The surface this antibody Fv covers on cytidine deaminase from Flavobacteriia centres on a helix bearing both charged and small hydrophobic side chains, flanked by a strand and nearby loops.

Target sequence: MKHIHIELETYDTLDTLSHADRALVEAALDRLGTGHAPYSQFHVSAACQSADGQVWIGTNQENASYPVGICAERVAISVANMQSSGQAITAMAIVYRDPSGRHQDPLAPCGMCRQALSEQSQRQHAPIRLLLANEKGATWVCADANALLPLSFSLKAL

Starting design: VH: EVQLVESGGGLVQPGGSLRLSCAASGFTVSDYWMHWVRQAPGKGLEWVASINSGTGSTSYADSVKGRFTISADTSKNTAYLQMNSLRAEDTAVYYCARGIINANYSPGKLEYWGQGTLVTVSS VL: DIQMTQSPSSLSASVGDRVTITCRASQSIGYALAWYQQKPGKAPKLLIYSALLLQSGVPSRFSGSRSGTDFTLTISSLQPEDFATYYCQQYFTAPYTFGQGTKVEIK

Computed backbone of the complex, before any changes:
Amino acid sequence: MKHIHIELETYDTLDTLSHADRALVEAALDRLGTGHAPYSQFHVSAACQSADGQVWIGTNQENASYPVGICAERVAISVANMQSSGQAITAMAIVYRDPSGRHQDPLAPCGMCRQALSEQSQRQHAPIRLLLANEKGATWVCADANALLPLSFSLKAL
Amino acid sequence: EVQLVESGGGLVQPGGSLRLSCAASGFTVSDYWMHWVRQAPGKGLEWVASINSGTGSTSYADSVKGRFTISADTSKNTAYLQMNSLRAEDTAVYYCARGIINANYSPGKLEYWGQGTLVTVSS
Amino acid sequence: DIQMTQSPSSLSASVGDRVTITCRASQSIGYALAWYQQKPGKAPKLLIYSALLLQSGVPSRFSGSRSGTDFTLTISSLQPEDFATYYCQQYFTAPYTFGQGTKVEIK
Repeated sequence: MKHIHIELETYDTLDTLSHADRALVEAALDRLGTGHAPYSQFHVSAACQSADGQVWIGTNQENASYPVGICAERVAISVANMQSSGQAITAMAIVYRDPSGRHQDPLAPCGMCRQALSEQSQRQHAPIRLLLANEKGATWVCADANALLPLSFSLKAL
Repeated sequence: EVQLVESGGGLVQPGGSLRLSCAASGFTVSDYWMHWVRQAPGKGLEWVASINSGTGSTSYADSVKGRFTISADTSKNTAYLQMNSLRAEDTAVYYCARGIINANYSPGKLEYWGQGTLVTVSS
Repeated sequence: DIQMTQSPSSLSASVGDRVTITCRASQSIGYALAWYQQKPGKAPKLLIYSALLLQSGVPSRFSGSRSGTDFTLTISSLQPEDFATYYCQQYFTAPYTFGQGTKVEIK
């Protein structure tokens, strides 16, 4: 029998994070609500950090045809890849606001965004540290975003 | 302990120059955005300039562009504001402030402030 | 430039009162909004950042809220040390503009 383990570190407030992790979560929080979410009112912001310390931010972009929408994580990855000078993405913070108040804990990326993070990690040959936070600063940290997509789908490049 | 100590303020005639210093302790200046914010007597706060000395990035308020220069000396752990062509409306208390850790986004959150130094521009 | 319209310009209150100060941004700034407290002859002190979050060491009677481009600082039960001038500041993009300030005075 094979076992697969997912380790998450939990932090109740931003004060308990490292300065770098806190700064990345705060970057995502500061941009929360700048996306387009008229249908759900559910706002997500993602801040990814490249190896040179630069930060790239994406926010969710809903569409009336929901499959056309783009999650915050995919926007952030795309902007980073377009504008970095070949720098690897070392970390991503993901934050959300739910106007209903139903969600209190950090939320993990959806399956499509987990696949996008897996592809980026494979492409750059390095893991991505994942920081999942709520709007109040409670944070879950995963050292490798691939841990959220065990047995992931991959193809070798031609 | 984070501390910021401004110096170099004083009385100067219109058209004159001053250099303000902000001596930092408890952190490395090149790791953070550094800012100058001023307050005219009895008035509100006005952001003046910012520097990321790690990258050399600077930005300035329109009211001071071309006249003021923000800089840093990492060997002295000190930020500077060179003020040239001073005008009466530049009369203010000038505060040095530490911003967030170096990043290419919203650097203007001001976590720690110095005590301020008064600049008076008067004939 | 992003204009920050703060109101009221002053208010009078008694110890124990609930105080509310508002700030409106002229365009979207997300949550990149800070609140500062300044006492006469002193430097400003950061109270609230990211619109909602208390800076370390700030009493829990202070809180922030956001509704679109409208932001609120609330002091739930005013204390003698809270008589000061309060400023909002957007830090979404340079120039990092401040509101005009709200002076909270003893009634």

All structures and binding changes here are computed from modelled interfaces, not measured. Antibody residues are marked HC (heavy chain) or LC (light chain), and unmarked residues belong to the target. Numbering runs sequentially along each chain. Each mutant is compared with the template, the best design so far.

LC A32 in CDR-L1 rests against D30 and shares a backbone hydrogen bond with it, while framework LC Y49 hydrogen-bonds to R22 and E26. True or false: the LC A32→T/Y49→P mutant and the template bind about equally?

Result: False; the mutant is predicted to bind worse. Threonine only grazes D30, proline makes no lasting contact, and the pose shifts. Losing either set of hydrogen bonds could be responsible.

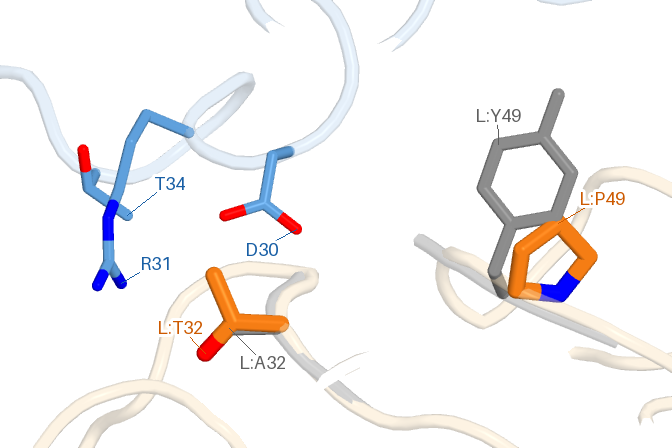
LC A32→T/Y49→P near D30, R31 and T34, with the old binder overlaid on the new pose, old side chains gray, new ones orange and target residues blue. These views use one predicted model apiece and draw its polar contacts as dashes; the text follows the consensus of the predictions, so the two can differ.

In CDR-H3, HC N104 lies against Q54 and V55 and hydrogen-bonds to the V55 backbone, while HC K109 forms a salt bridge with E26. What happens to binding with HC N104→A/K109→R?

Result: Predicted binding is roughly unchanged, and the template stays. Alanine keeps only a faint touch on V55, but arginine bridges both E26 and D30. A loss and a gain may be cancelling.

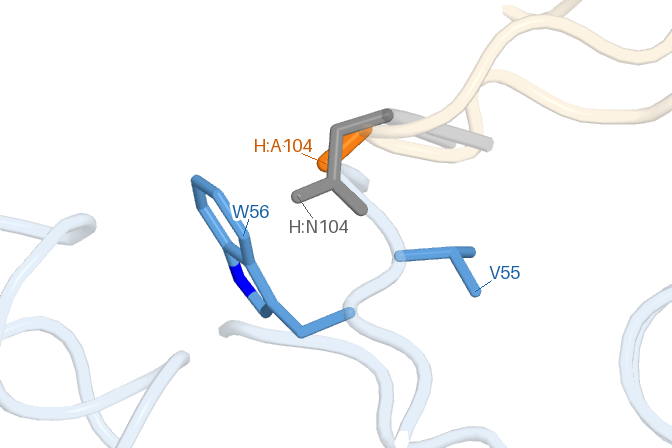
HC N104→A near V55 and W56, with the old binder overlaid on the new pose.

LC L52 in CDR-L2 just brushes E135, and LC Y91 in CDR-L3 presses on D30 and hydrogen-bonds to it. Would LC L52→R/Y91→H bind any differently from the template?

Result: Yes, far more weakly in the prediction. The model cannot place this mutant reliably, so there are no contacts to interpret. Histidine may be too short to replace the tyrosine, but neither replacement is tested alone.

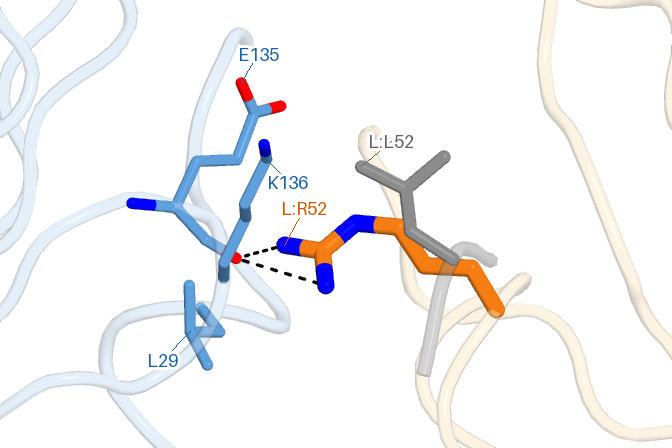
LC L52→R near L29, E135 and K136.

HC V29 in CDR-H1 has no regular contact with the target, and LC S28 in CDR-L1 grazes T34. Tighter or looser binding after HC V29→I and LC S28→N?

Result: Tighter, the model predicts, and this mutant becomes the template. Asparagine hydrogen-bonds to the G33 backbone, while isoleucine stays off the target. The longer polar side chain is the likelier contributor, though the two changes are not separated. LC R66 also comes near the like-charged R97.

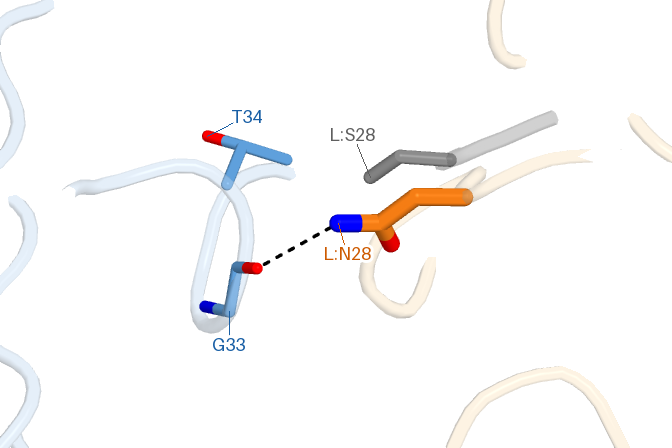
LC S28→N beside G33 and T34.

LC Y91 still packs against D30 and hydrogen-bonds to it. Does LC Y91→E gain or lose affinity compared with the template?

Result: It loses predicted affinity. Glutamate puts a negative charge beside D30, probably trading a hydrogen bond for repulsion. HC N104 also slips off Q54.

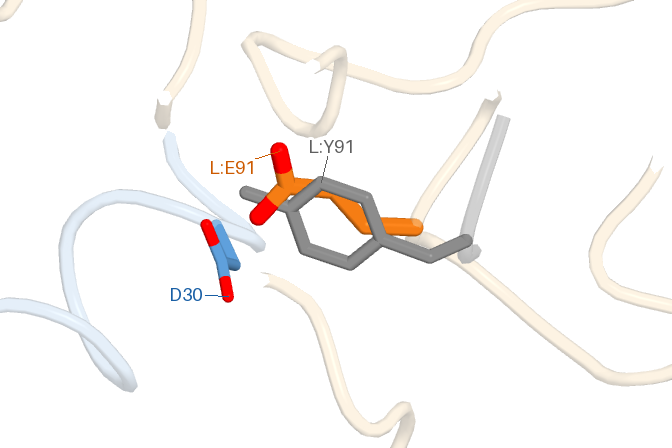
LC Y91→E beside D30.

LC S50 in CDR-L2 hydrogen-bonds to D30. Does LC S50→L raise, lower or preserve binding?

Result: It lowers computed binding sharply. Leucine touches L29 and D30 but cannot donate the side-chain hydrogen bond, and LC Y31 loses its backbone bond to D30 too. A bulky nonpolar group seems a poor neighbour for this carboxylate.

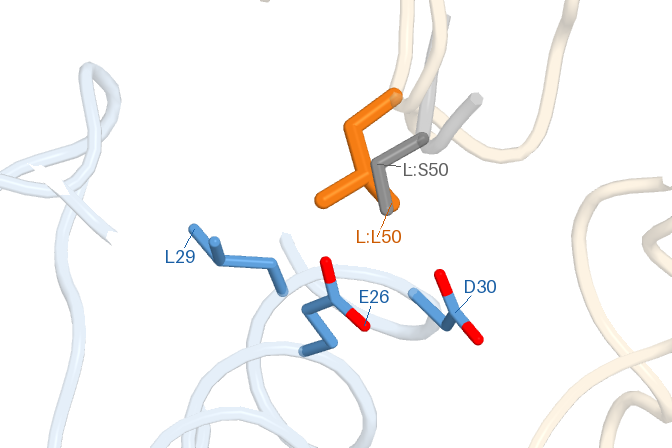
LC S50→L near E26, L29 and D30.

LC Y31 in CDR-L1 lies against D30 and L32, with hydrogen bonds to R97 and the D30 backbone. Next to it, LC A32 touches D30. True or false: the LC Y31→V/A32→N mutant and the template bind about equally?

Result: False; predicted binding is far worse, and no dependable pose emerges. Valine lacks the ring and hydroxyl, and asparagine needs more room than alanine, so either might upset the fit.

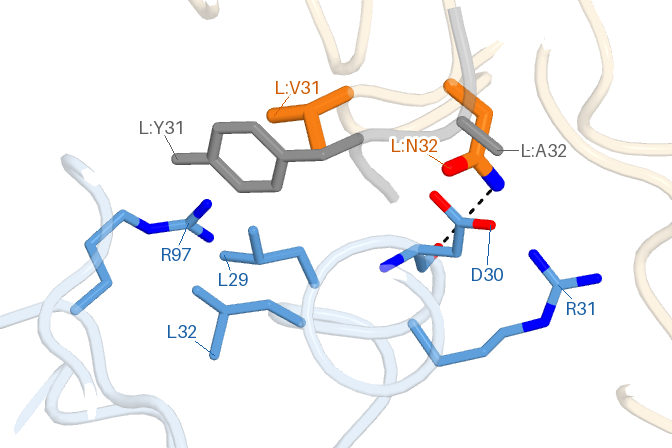
LC Y31→V/A32→N near L29, D30, R31, L32 and R97.

HC A103 in CDR-H3 rests on V55. What happens to binding with HC A103→I?

Result: It improves in the model, and the replacement is carried forward. Isoleucine touches both A23 on the helix and V55 on the strand, probably filling hydrophobic space that alanine leaves open. The gain comes even though HC E111 now sits near the like-charged E26.

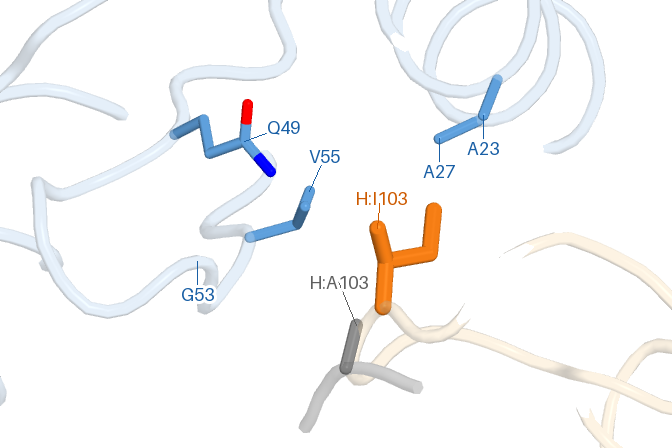
HC A103→I among A23, A27, Q49, G53 and V55.

HC I103 now spans A23 and V55, while LC Q55 in CDR-L2 lightly touches R22. Would HC I103→L with LC Q55→R bind any differently from the template?

Result: No, essentially no differently by prediction, so the template stays. Leucine keeps both hydrophobic contacts, and arginine finds no stable partner. The site appears to accept either aliphatic shape.

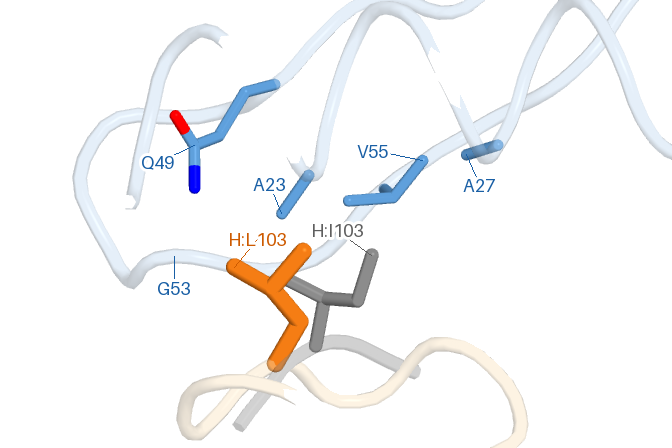
HC I103→L among A23, A27, Q49, G53 and V55.

HC G54 in CDR-H2 makes no sustained contact, and HC K109 pairs with E26. Tighter or looser binding after HC G54→D/K109→R?

Result: Tighter, as computed, and both replacements enter the template. Arginine forms salt bridges with E26 and D30, HC S106 gains a hydrogen bond to D30, and the new aspartate stays clear of the target. Arginine's broad charged tip plausibly suits two neighbouring acids, though it is never tested alone.

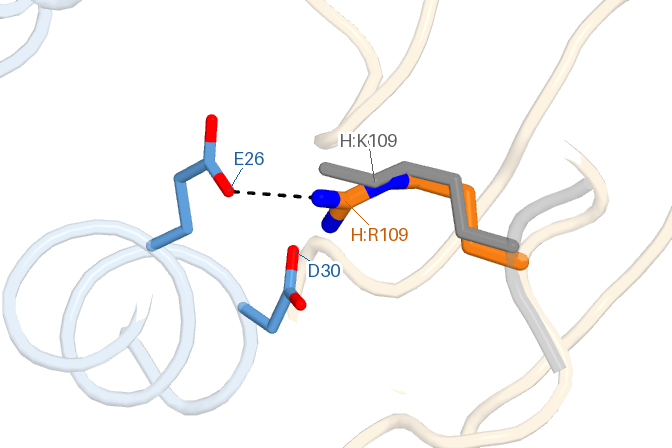
HC K109→R beside E26 and D30.

LC Y31 contacts D30, L32 and R97, and LC Y91 supplies packing and a hydrogen bond at D30. Does LC Y31→D/Y91→S gain or lose affinity?

Result: It loses a great deal of predicted affinity. Aspartate forms a salt bridge with R97 and backbone bonds with D30 and L32, but serine scarcely reaches D30. HC N104 lets go of V55, and HC S106 of D30. The new charge pair apparently cannot make up for two missing rings.

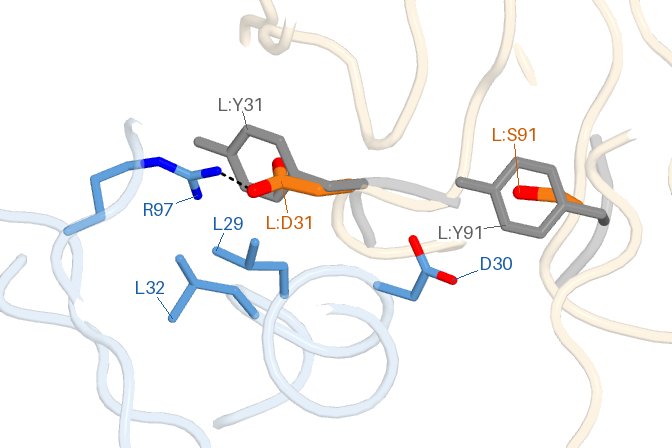
LC Y31→D/Y91→S near L29, D30, L32 and R97.

HC I103 touches A23 and V55, while HC N104 lies along Q54 and V55 and bonds to the V55 backbone. Does HC I103→F/N104→Q raise, lower or preserve binding?

Result: It lowers modelled binding. Phenylalanine adds contacts with L24 and A27, and glutamine keeps those of asparagine, so the local contacts do not explain the drop. The extra bulk may displace the loop, since HC I101 leaves H19 and HC S106 loses its bond to D30.

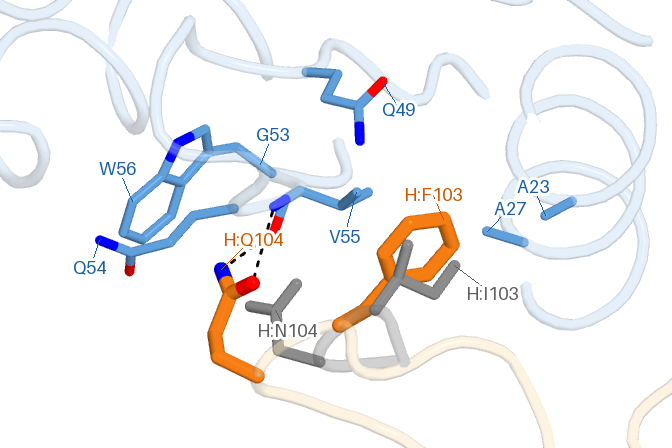
HC I103→F/N104→Q near A23, A27 and Q54 to W56.

LC A32 sits against D30, backbone bonded to backbone. True or false: the LC A32→N mutant and the template bind about equally?

Result: False; it is predicted to bind far worse. Asparagine still touches D30 and bonds to its backbone, but HC I103 loses A23, and HC N104 and HC Y105 lose their packing on V55. The larger side chain probably wedges the partners apart, which would also fit both earlier mutants that enlarge this position.

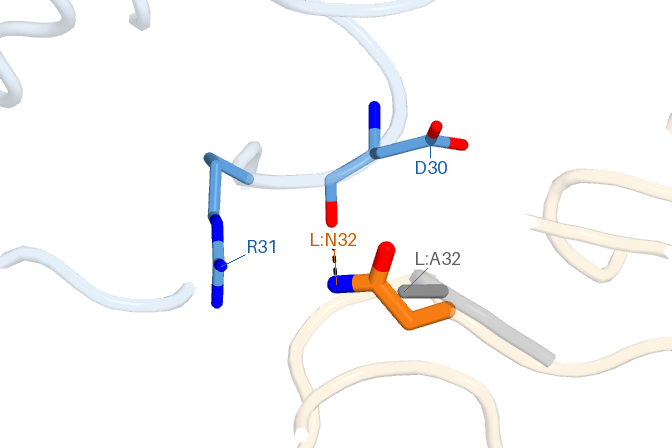
LC A32→N beside D30 and R31.

HC Y105 in CDR-H3 covers R31, V55 and I57, and LC Y91 hydrogen-bonds to D30. What happens to binding with HC Y105→T and LC Y91→F?

Result: Predicted binding gets weaker. Threonine keeps V55 and I57 but loses R31, while phenylalanine touches D30 without a hydroxyl to bond with. Either loss could account for the decline.

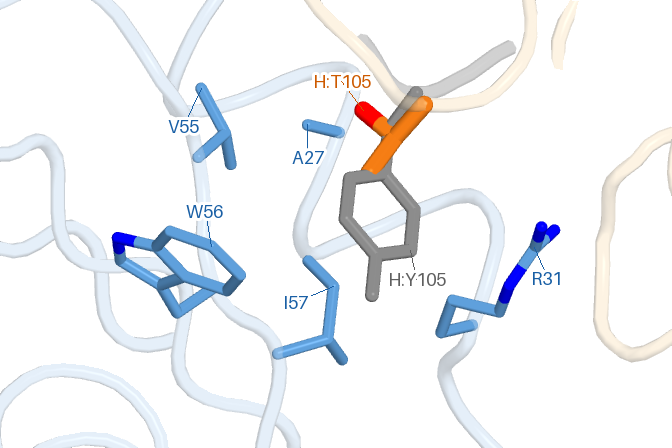
HC Y105→T near A27, R31, V55, W56 and I57.

The best design overall carries HC V29→I/G54→D/A103→I/K109→R and LC S28→N. It is predicted to bind far better than the starting design, with a confidently modelled interface.

Final design: VH: EVQLVESGGGLVQPGGSLRLSCAASGFTISDYWMHWVRQAPGKGLEWVASINSDTGSTSYADSVKGRFTISADTSKNTAYLQMNSLRAEDTAVYYCARGIININYSPGRLEYWGQGTLVTVSS VL: DIQMTQSPSSLSASVGDRVTITCRASQNIGYALAWYQQKPGKAPKLLIYSALLLQSGVPSRFSGSRSGTDFTLTISSLQPEDFATYYCQQYFTAPYTFGQGTKVEIK

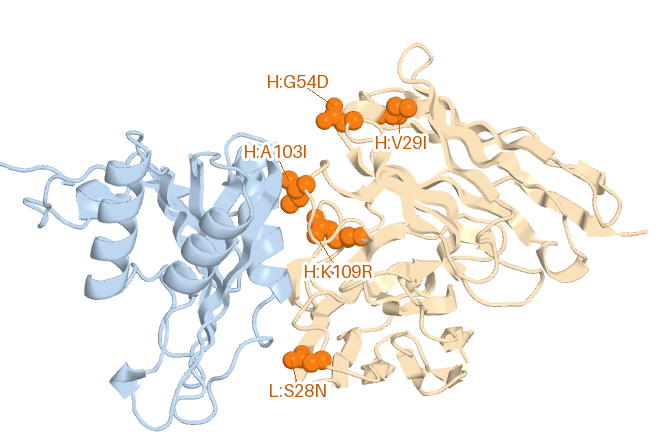
The whole final complex, with the target pale blue, the binder pale orange and side chains that differ from the start as orange spheres.

What does this target want from a binder? The predictions favor an interface built around D30, with hydroxyls from LC S50, LC Y91 and HC S106 and backbone bonds from LC Y31 and a small LC A32. They favor a positive side chain at HC 109, where arginine reaches both E26 and D30, and a medium aliphatic one at HC 103, isoleucine or leucine, between A23 and V55.

Around that core, the best model keeps tyrosines at LC 31, LC 49 and HC 105, with LC F92 against R31 and T34. Asparagines at LC 28 and HC 104 bond to exposed target backbone. Support for these positions is less direct, since none is changed alone.

The predictions argue against extra bulk at LC 32, a large nonpolar side chain at LC 50 and a negative charge at LC 91, and more tentatively against an aromatic ring at HC 103. An added contact or salt bridge is no assurance of better predicted binding when existing contacts give way.